# Nanobody variants against a Strongyloidea ubiquitinyl hydrolase 1

Target, ubiquitinyl hydrolase 1 from Strongyloidea: MVVWFDGRLPVERIRFENLSAVIVNVPTCNYIPLWKGRHWYTILRQETGRFFNLDSKLNQPEEITDIVQYCRNLLSRTQDANQLFLVGKGDPSSFLHPE

Starting nanobody, numbered sequentially along the chain: EVQLVESGGGLVQPGGSLRLSCAASGRTSSIGLMAWFRQAPGQEREFVAGIIWSTGNLLYADSVRGRFTNSRDNSKNTLYLQMNSLRAEDTAVYYCAAEVPSELLVIDEAGGYDYWGQGTLVTVSS

A model of the two together, with the target as the first chain:
Amino acid sequence: MVVWFDGRLPVERIRFENLSAVIVNVPTCNYIPLWKGRHWYTILRQETGRFFNLDSKLNQPEEITDIVQYCRNLLSRTQDANQLFLVGKGDPSSFLHPE
Amino acid sequence: EVQLVESGGGLVQPGGSLRLSCAASGRTSSIGLMAWFRQAPGQEREFVAGIIWSTGNLLYADSVRGRFTNSRDNSKNTLYLQMNSLRAEDTAVYYCAAEVPSELLVIDEAGGYDYWGQGTLVTVSS
Repeated sequence: MVVWFDGRLPVERIRFENLSAVIVNVPTCNYIPLWKGRHWYTILRQETGRFFNLDSKLNQPEEITDIVQYCRNLLSRTQDANQLFLVGKGDPSSFLHPE
Repeated sequence: EVQLVESGGGLVQPGGSLRLSCAASGRTSSIGLMAWFRQAPGQEREFVAGIIWSTGNLLYADSVRGRFTNSRDNSKNTLYLQMNSLRAEDTAVYYCAAEVPSELLVIDEAGGYDYWGQGTLVTVSS
């Protein structure tokens, strides 16, 4: 199951422990403003609870030690229009903490 | 209440093309996501393509990426699916679906969608 996260909500609402992965959409570098390209990459949550950035632009997977701060930084750059997609099993309501 | 009406289905040979349309009416301003699903006999409905209304992000199942193109006409509240290089396995009833946002938009599961069209049959056969 894949769900789009409304980036206007605090990232702290995400129950990262219930996810299998986070799919990220960001701008491609070096583009003219009128010719926007987008880049997709996956952050995988391992069974240990550790998150690894599997971006194809990286030489090798990189661990993300603070997933909350990482995602907060992504969404704080509002001009980039970064998007998060939450991947997991079960009911979508389990992907968020109650407000 | 949103009403969705699909059109454009039919019989086509392998390698051919079809263009599906989904006309939305009613409270269309509340739509957060519109998508195409398909269902072959004996199978569950599967996500094909979608568009997030607020961002314009286009989403595709891996099985159709590069062959199908989703687009919209905001002035007519119409979603289009251009299907190229059709294969026998694309044979299915194609459904248009819409989701009203809450805090999340469910992408790839039919159970997350609030409104459905009647379906249009696409048959790919020689």

All structures here were modeled rather than measured, so every effect on binding should be read as a prediction.

## 1. L104F

L104F, in the nanobody's CDR3, was predicted to be deleterious. The leucine sat among target V3, F5, P92 and L96, a hydrophobic cluster. Phenylalanine kept three of these partners but exchanged F5 for S93, which suggests that the flat ring fitted less deeply than the branched aliphatic side chain. The starting design remained the parent.

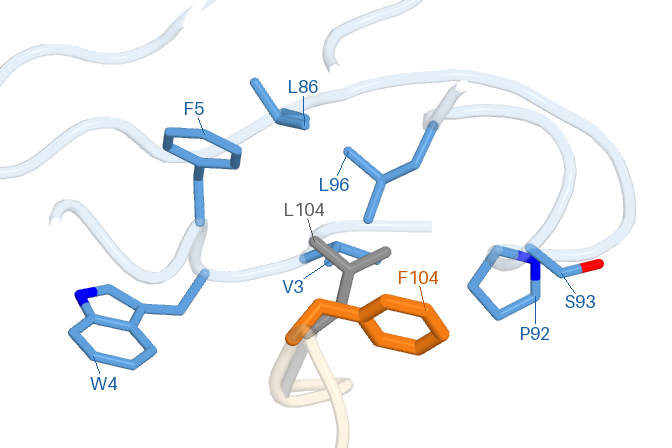
L104F near target V3, F5, P92, S93 and L96, with the old side chain in gray, the new one in orange and target residues in blue. These views use one predicted model apiece and draw its polar contacts as dashes; only those that persist from model to model count as bonds in the text.

## 2. W53V+E103P

W53V+E103P gave a far better predicted binder and became the parent. Neither residue at CDR2 position 53 touched the target consistently. In CDR3, E103 had lain against target L9 and L96 and formed a salt bridge with R13, but it was also close to the like charge of E99. Proline kept only the L9 contact and added a main-chain hydrogen bond with target D6. Meanwhile, binder T55 reached target Q83, and binder I52 lost F85. Better backbone pairing and relief of repulsion may have outweighed the lost salt bridge, although the two replacements could not be credited separately.

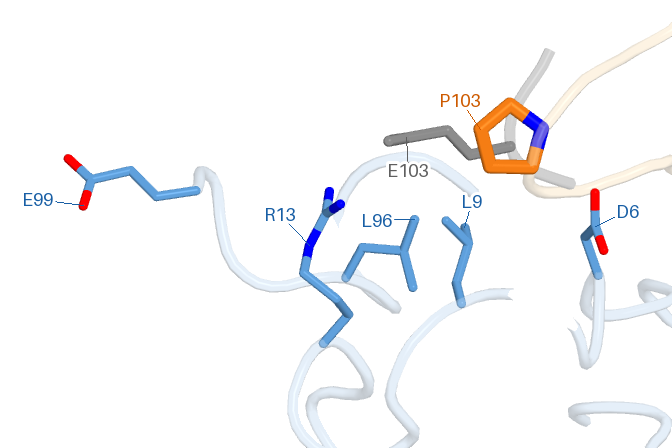
E103P with target D6, L9, R13, L96 and E99.

## 3. P103E+E109P

The variant P103E+E109P was far inferior by the score and was discarded. It could not be placed on the target with confidence, so no new contacts could be read. The replacements affected both ends of the CDR3 binding segment, where P103 had met target D6 and L9 and E109 had rested on target M1. Either or both could have been responsible.

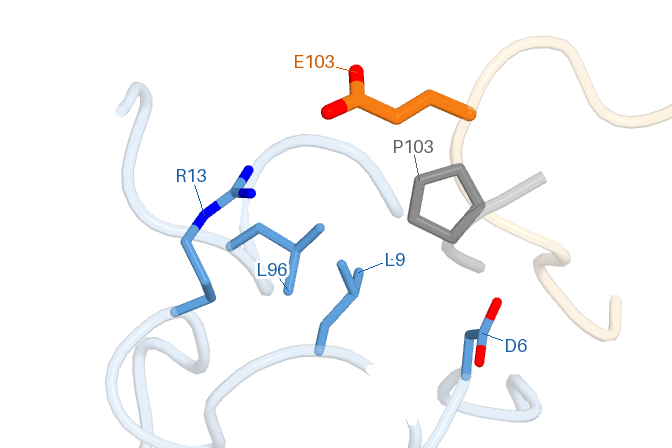
P103E near target D6, L9, R13 and L96, with the variant superimposed on the parent's pose.

## 4. V106L

V106L was predicted to be strongly deleterious, and the parent was kept. The CDR3 valine had rested against P92 in a target helix, whereas the leucine variant had no reliable binding mode. Valine's β-branch favors an extended backbone, and leucine may have weakened that preference or been too long for the space.

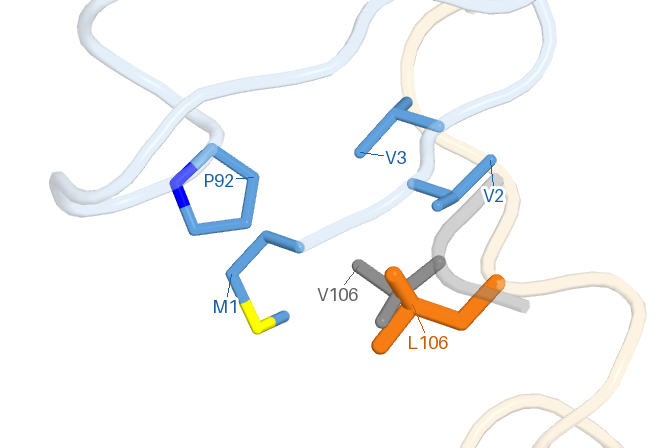
V106L beside target M1, V2, V3 and P92.

## 5. S102H

A much poorer predicted binder resulted from S102H, which was dropped. This CDR3 serine only grazed target W4 and D6, yet the histidine left the complex without a dependable orientation. Such slight contacts did not explain the loss. A small residue may have been needed to shape the loop as it approached the target.

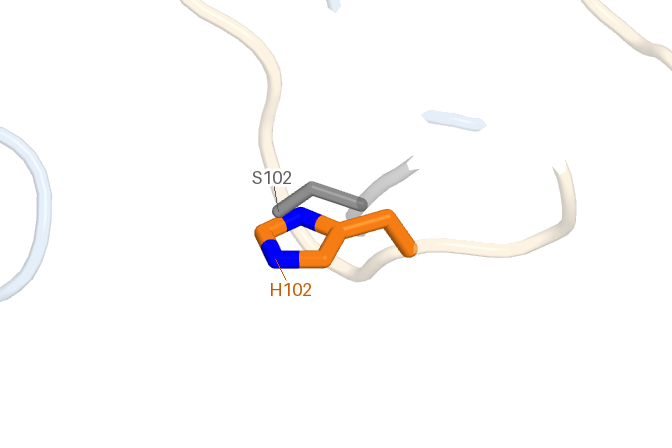
S102H, with no target residue near enough to be drawn.

## 6. L59Y

L59Y was inferior to the parent by the score and was not retained. The CDR2 leucine lay against the target's aromatic W40 and F85. Tyrosine kept both and also reached V2, while binder I107 gained target W4 and binder T55 lost target Q83. The added contacts brought no net benefit, perhaps because the larger ring shifted the neighboring loop.

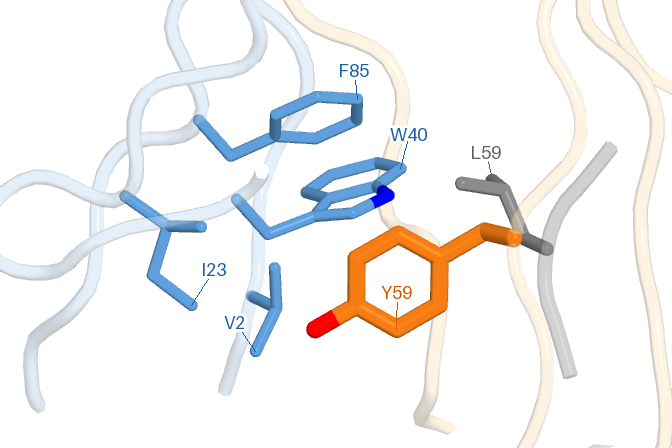
L59Y with target V2, I23, W40 and F85.

## 7. L105F+I107P

L105F+I107P was a far poorer predicted binder, so the parent stood. No trustworthy complex emerged. In the parent, L105 and I107 made main-chain hydrogen bonds with target W4 and V2, respectively, pairing CDR3 with a target strand, and each also packed against its partner. Proline has no amide hydrogen and could have broken this pairing, but the phenylalanine may have contributed too.

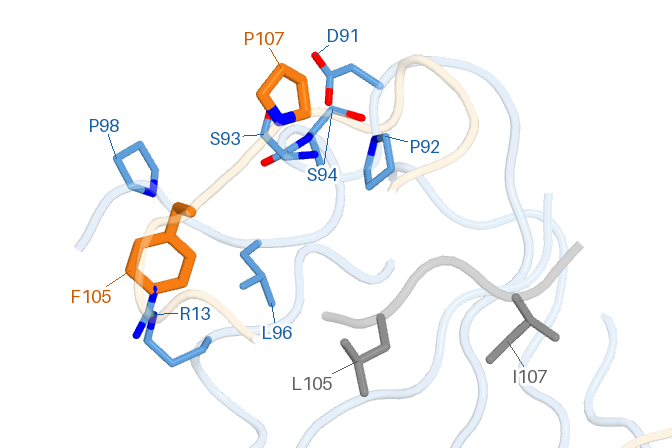
L105F+I107P in the variant overlaid on the parent's pose, with target residues including R13, P92, S93 and L96.

## 8. N57L

N57L was predicted to be beneficial and was carried forward. The CDR2 asparagine had only brushed target N25, Q83 and F85. Leucine settled against Q83 and F85, although binder T55 lost its own contact with Q83. Covering the F85 ring with a nonpolar side chain probably offered more than the loosely engaged amide had.

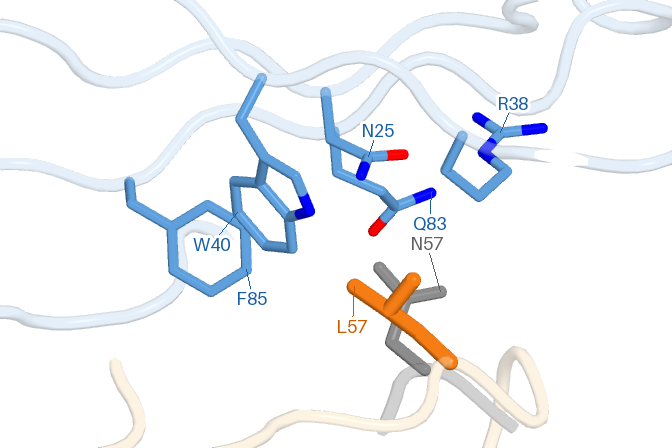
N57L among target N25, R38, W40, Q83 and F85.

## 9. E109P

On its own, E109P gave a poorer predicted binder and was set aside. Proline still touched target M1, but the preceding CDR3 residues rearranged. Binder D108 exchanged its packing on M1 and V2 and its hydrogen bond to the V2 backbone for a main-chain bond with V2. Binder V106 gained M1, and I107 gained V3. The loss may have reflected the disturbance of D108, and it suggested that E109P accounted for some of the decline in variant 3.

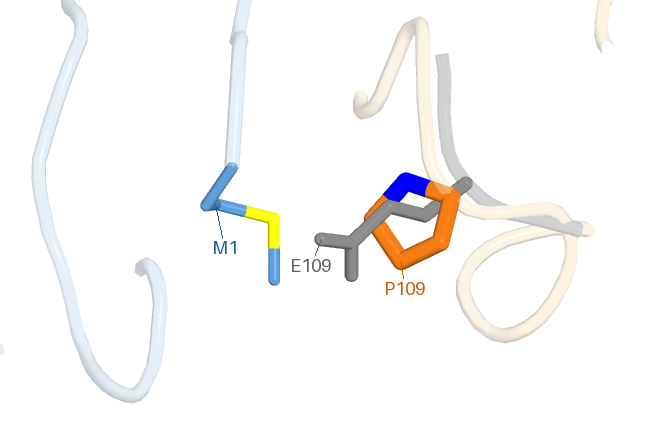
E109P next to target M1.

## 10. L58P

L58P was superior by the score and became the new parent. The CDR2 leucine had no persistent partner, whereas proline lay against W35 in a target loop. Its neighbors joined in: binder L57 also packed against W35, and the backbone of T55 formed a hydrogen bond to it. Proline rings stack well on tryptophan, and the restricted backbone may also have held CDR2 in a suitable shape.

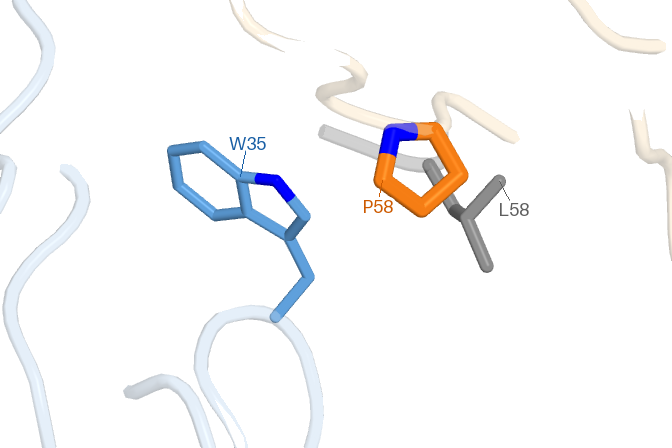
L58P beside target W35.

## 11. P103Y+L105F

P103Y+L105F was predicted to be highly deleterious and was rejected. Y103 preserved the main-chain bond with target D6 and the contact with L9, and F105 preserved both interactions with target W4. Binder V106 even gained target M1. The contacts therefore did not account for the result. Two aromatic rings might have crowded the paired segment, but neither could be singled out.

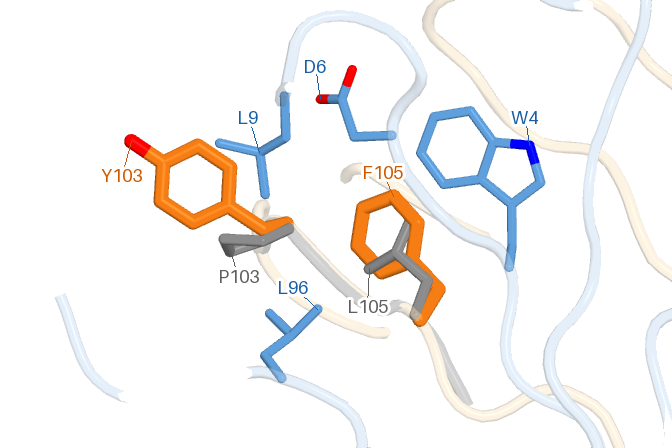
P103Y+L105F with target W4, D6, L9 and L96.

## 12. L57D

With L57D, the design became a much poorer predicted binder, and leucine was kept. It had bridged target W35, Q83 and F85. Aspartate touched and hydrogen-bonded to Q83 but lost both aromatic partners, and the bond from binder T55 to W35 disappeared. One polar interaction apparently could not make up for putting a short, charged side chain in a largely hydrophobic site.

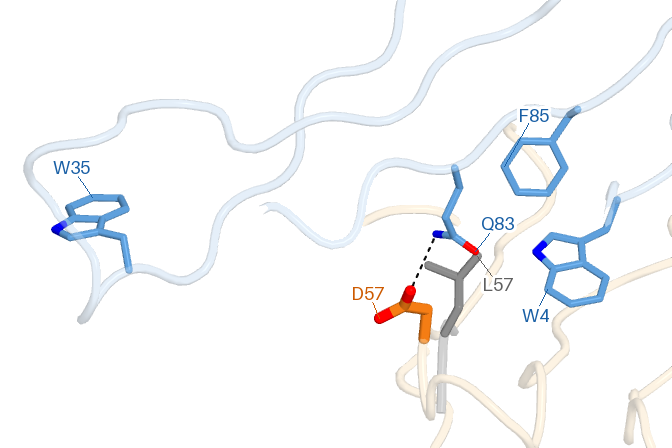
L57D near target W4, W35, Q83 and F85.

## 13. G56A

G56A scored as far inferior, leaving the parent unchanged. The CDR2 glycine made only glancing contact with target W35, and alanine made no stable contact at all. That difference seemed too small to explain the effect. The turn may instead have required backbone angles that are easy for glycine and unfavorable for alanine.

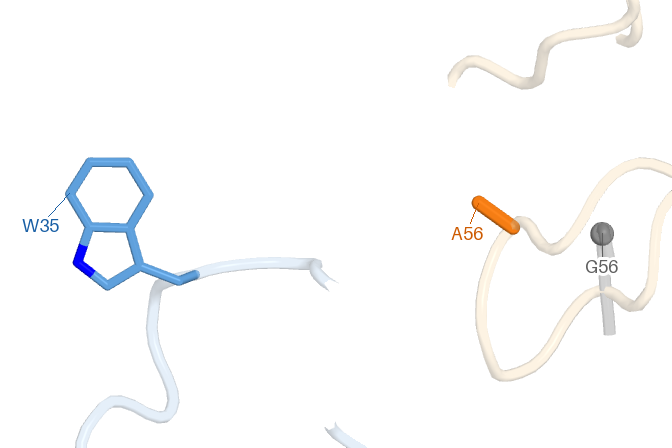
G56A near target W35.

## 14. L105W

The prediction for L105W was strongly deleterious, and it was not adopted. Leucine had packed against target W4 in the middle of the paired CDR3 segment, but with tryptophan the docking became uncertain. The indole was probably too bulky to lie beside W4 while the backbones stayed paired. Both earlier variants with phenylalanine here were consistent with that reading, although each carried a second replacement.

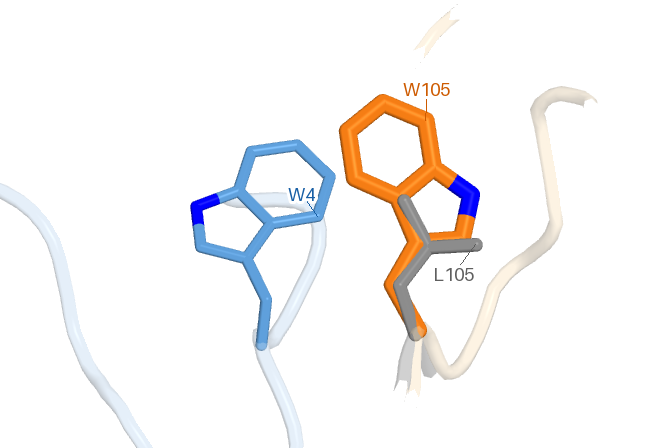
L105W beside target W4.

## 15. D108N

D108N produced a far poorer predicted binder and was discarded. The CDR3 aspartate had touched target M1 and V2 and hydrogen-bonded to the V2 backbone. Asparagine is nearly the same size, yet it gave no convincing complex. This pointed to a need for the carboxylate, as a stronger hydrogen-bond acceptor or perhaps as a charge near the amino terminus of the modeled target chain.

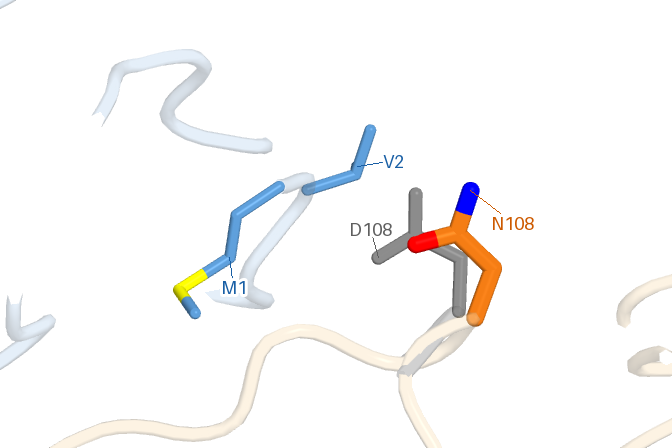
D108N near target M1 and V2, with the variant placed on the parent's pose.

## 16. L105R+D108Q

By the score, L105R+D108Q was greatly inferior, and the parent stayed. The variant's position on the target could not be established. Arginine put a long, charged chain where leucine had met target W4, and glutamine removed the carboxylate beside target M1 and V2. Both positions had already been sensitive to single replacements, so either change might have sufficed.

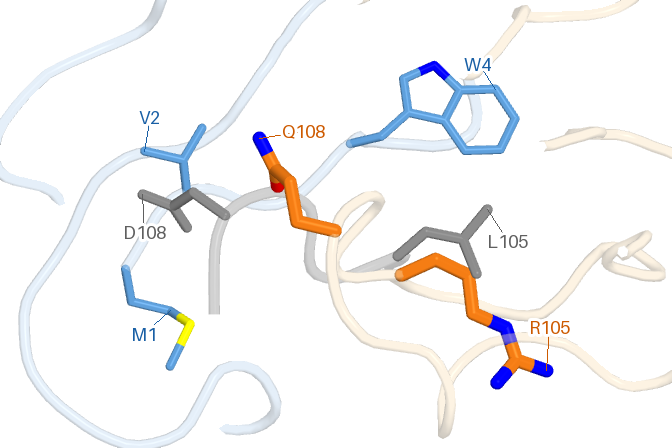
L105R+D108Q with target M1, V2 and W4.

## 17. G56D

G56D was predicted to be neutral, and glycine was retained. Where glycine had just skimmed target W35, the aspartate made a hydrogen bond to it through its backbone. Since alanine had fared so poorly here, side-chain size alone could not be the constraint. Aspartate adopts glycine-like turn conformations more readily than alanine does, which could explain both results.

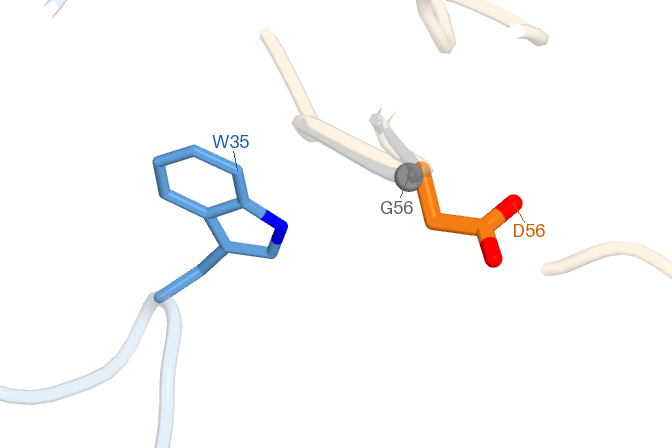
G56D near target W35.

## 18. P103A

P103A was about level with the parent by the score, so proline stayed. Alanine lost the contact with target L9 but kept the main-chain bond with D6. The proline ring and its packing thus appeared dispensable. If this position drove the gain in variant 2, removing the glutamate and forming that bond probably mattered more than rigidity.

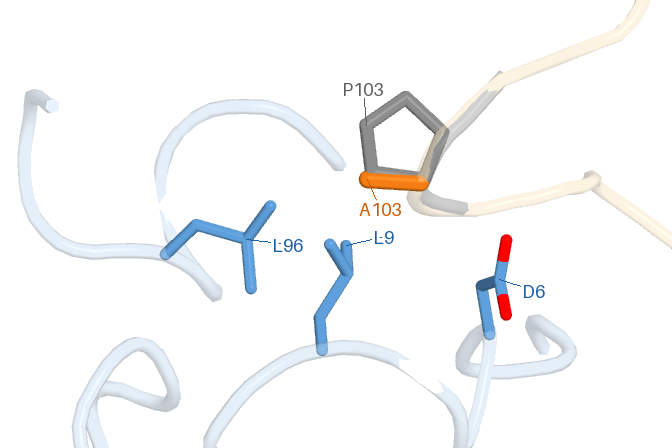
P103A with target D6, L9 and L96.

## 19. L57I

L57I was a much poorer predicted binder and was not kept. Isoleucine lay against target N25 and W40 instead of W35, Q83 and F85, and binder T55 and P58 lost their hydrogen bond and packing with W35, respectively. Moving the branch closer to the backbone seemed to redirect the side chain and disengage CDR2 from W35. Together with L57D, this suggested that the site required leucine's shape as well as its hydrophobicity.

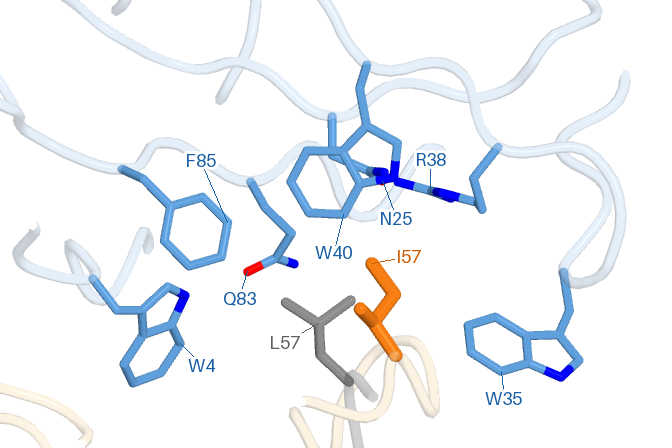
L57I among target residues including N25, W35, W40, Q83 and F85.

## The final design

The best design was variant 10, which carried W53V+N57L+L58P+E103P. It was a far better predicted binder than the starting nanobody, and its interface was modeled with confidence.

Final sequence: EVQLVESGGGLVQPGGSLRLSCAASGRTSSIGLMAWFRQAPGQEREFVAGIIVSTGLPLYADSVRGRFTNSRDNSKNTLYLQMNSLRAEDTAVYYCAAEVPSPLLVIDEAGGYDYWGQGTLVTVSS

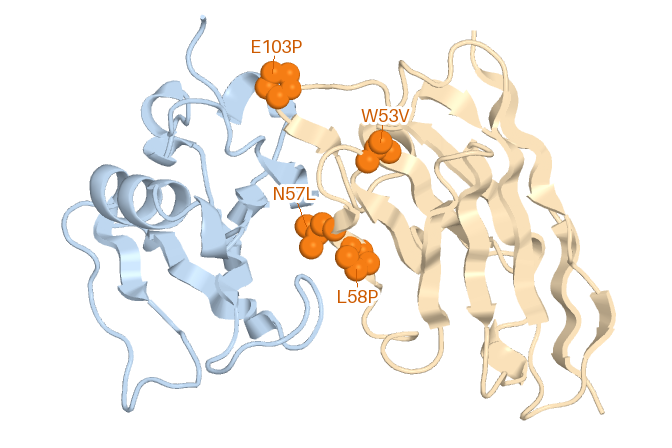
The final complex, with the target in pale blue, the nanobody in pale orange and the side chains that differ from the start as orange spheres.

## What the predictions favored for this target

The predictions favored an extended CDR3 running along target M1 to D6, with main-chain hydrogen bonds from binder 103 to D6, 105 to W4 and 107 to V2. Its preferred side chains were aliphatic: L104 in the cluster of target V3, F5, P92 and L96, L105 against W4, V106 against V3 and P92, and I107 against V2, V3 and F85. At the ends of this segment, the models favored serine at 102, proline or alanine at 103, and D108 and E109 beside target M1.

CDR2 covered an aromatic patch. Binder L57 spanned target W35, Q83 and F85, P58 and T55 engaged W35, L59 lay against W40 and F85, and I52 touched W4. Position 56 accepted glycine or aspartate.

The main thing to avoid was extra bulk, since every variant that introduced an aromatic ring at 59 or at 102 to 105 was a poorer predicted binder, as was the one with leucine at 106. The predictions also disfavored neutralizing D108, proline at 109, alanine at 56, and aspartate or isoleucine at 57. Proline at 107 was suspect, though it was tested only in combination.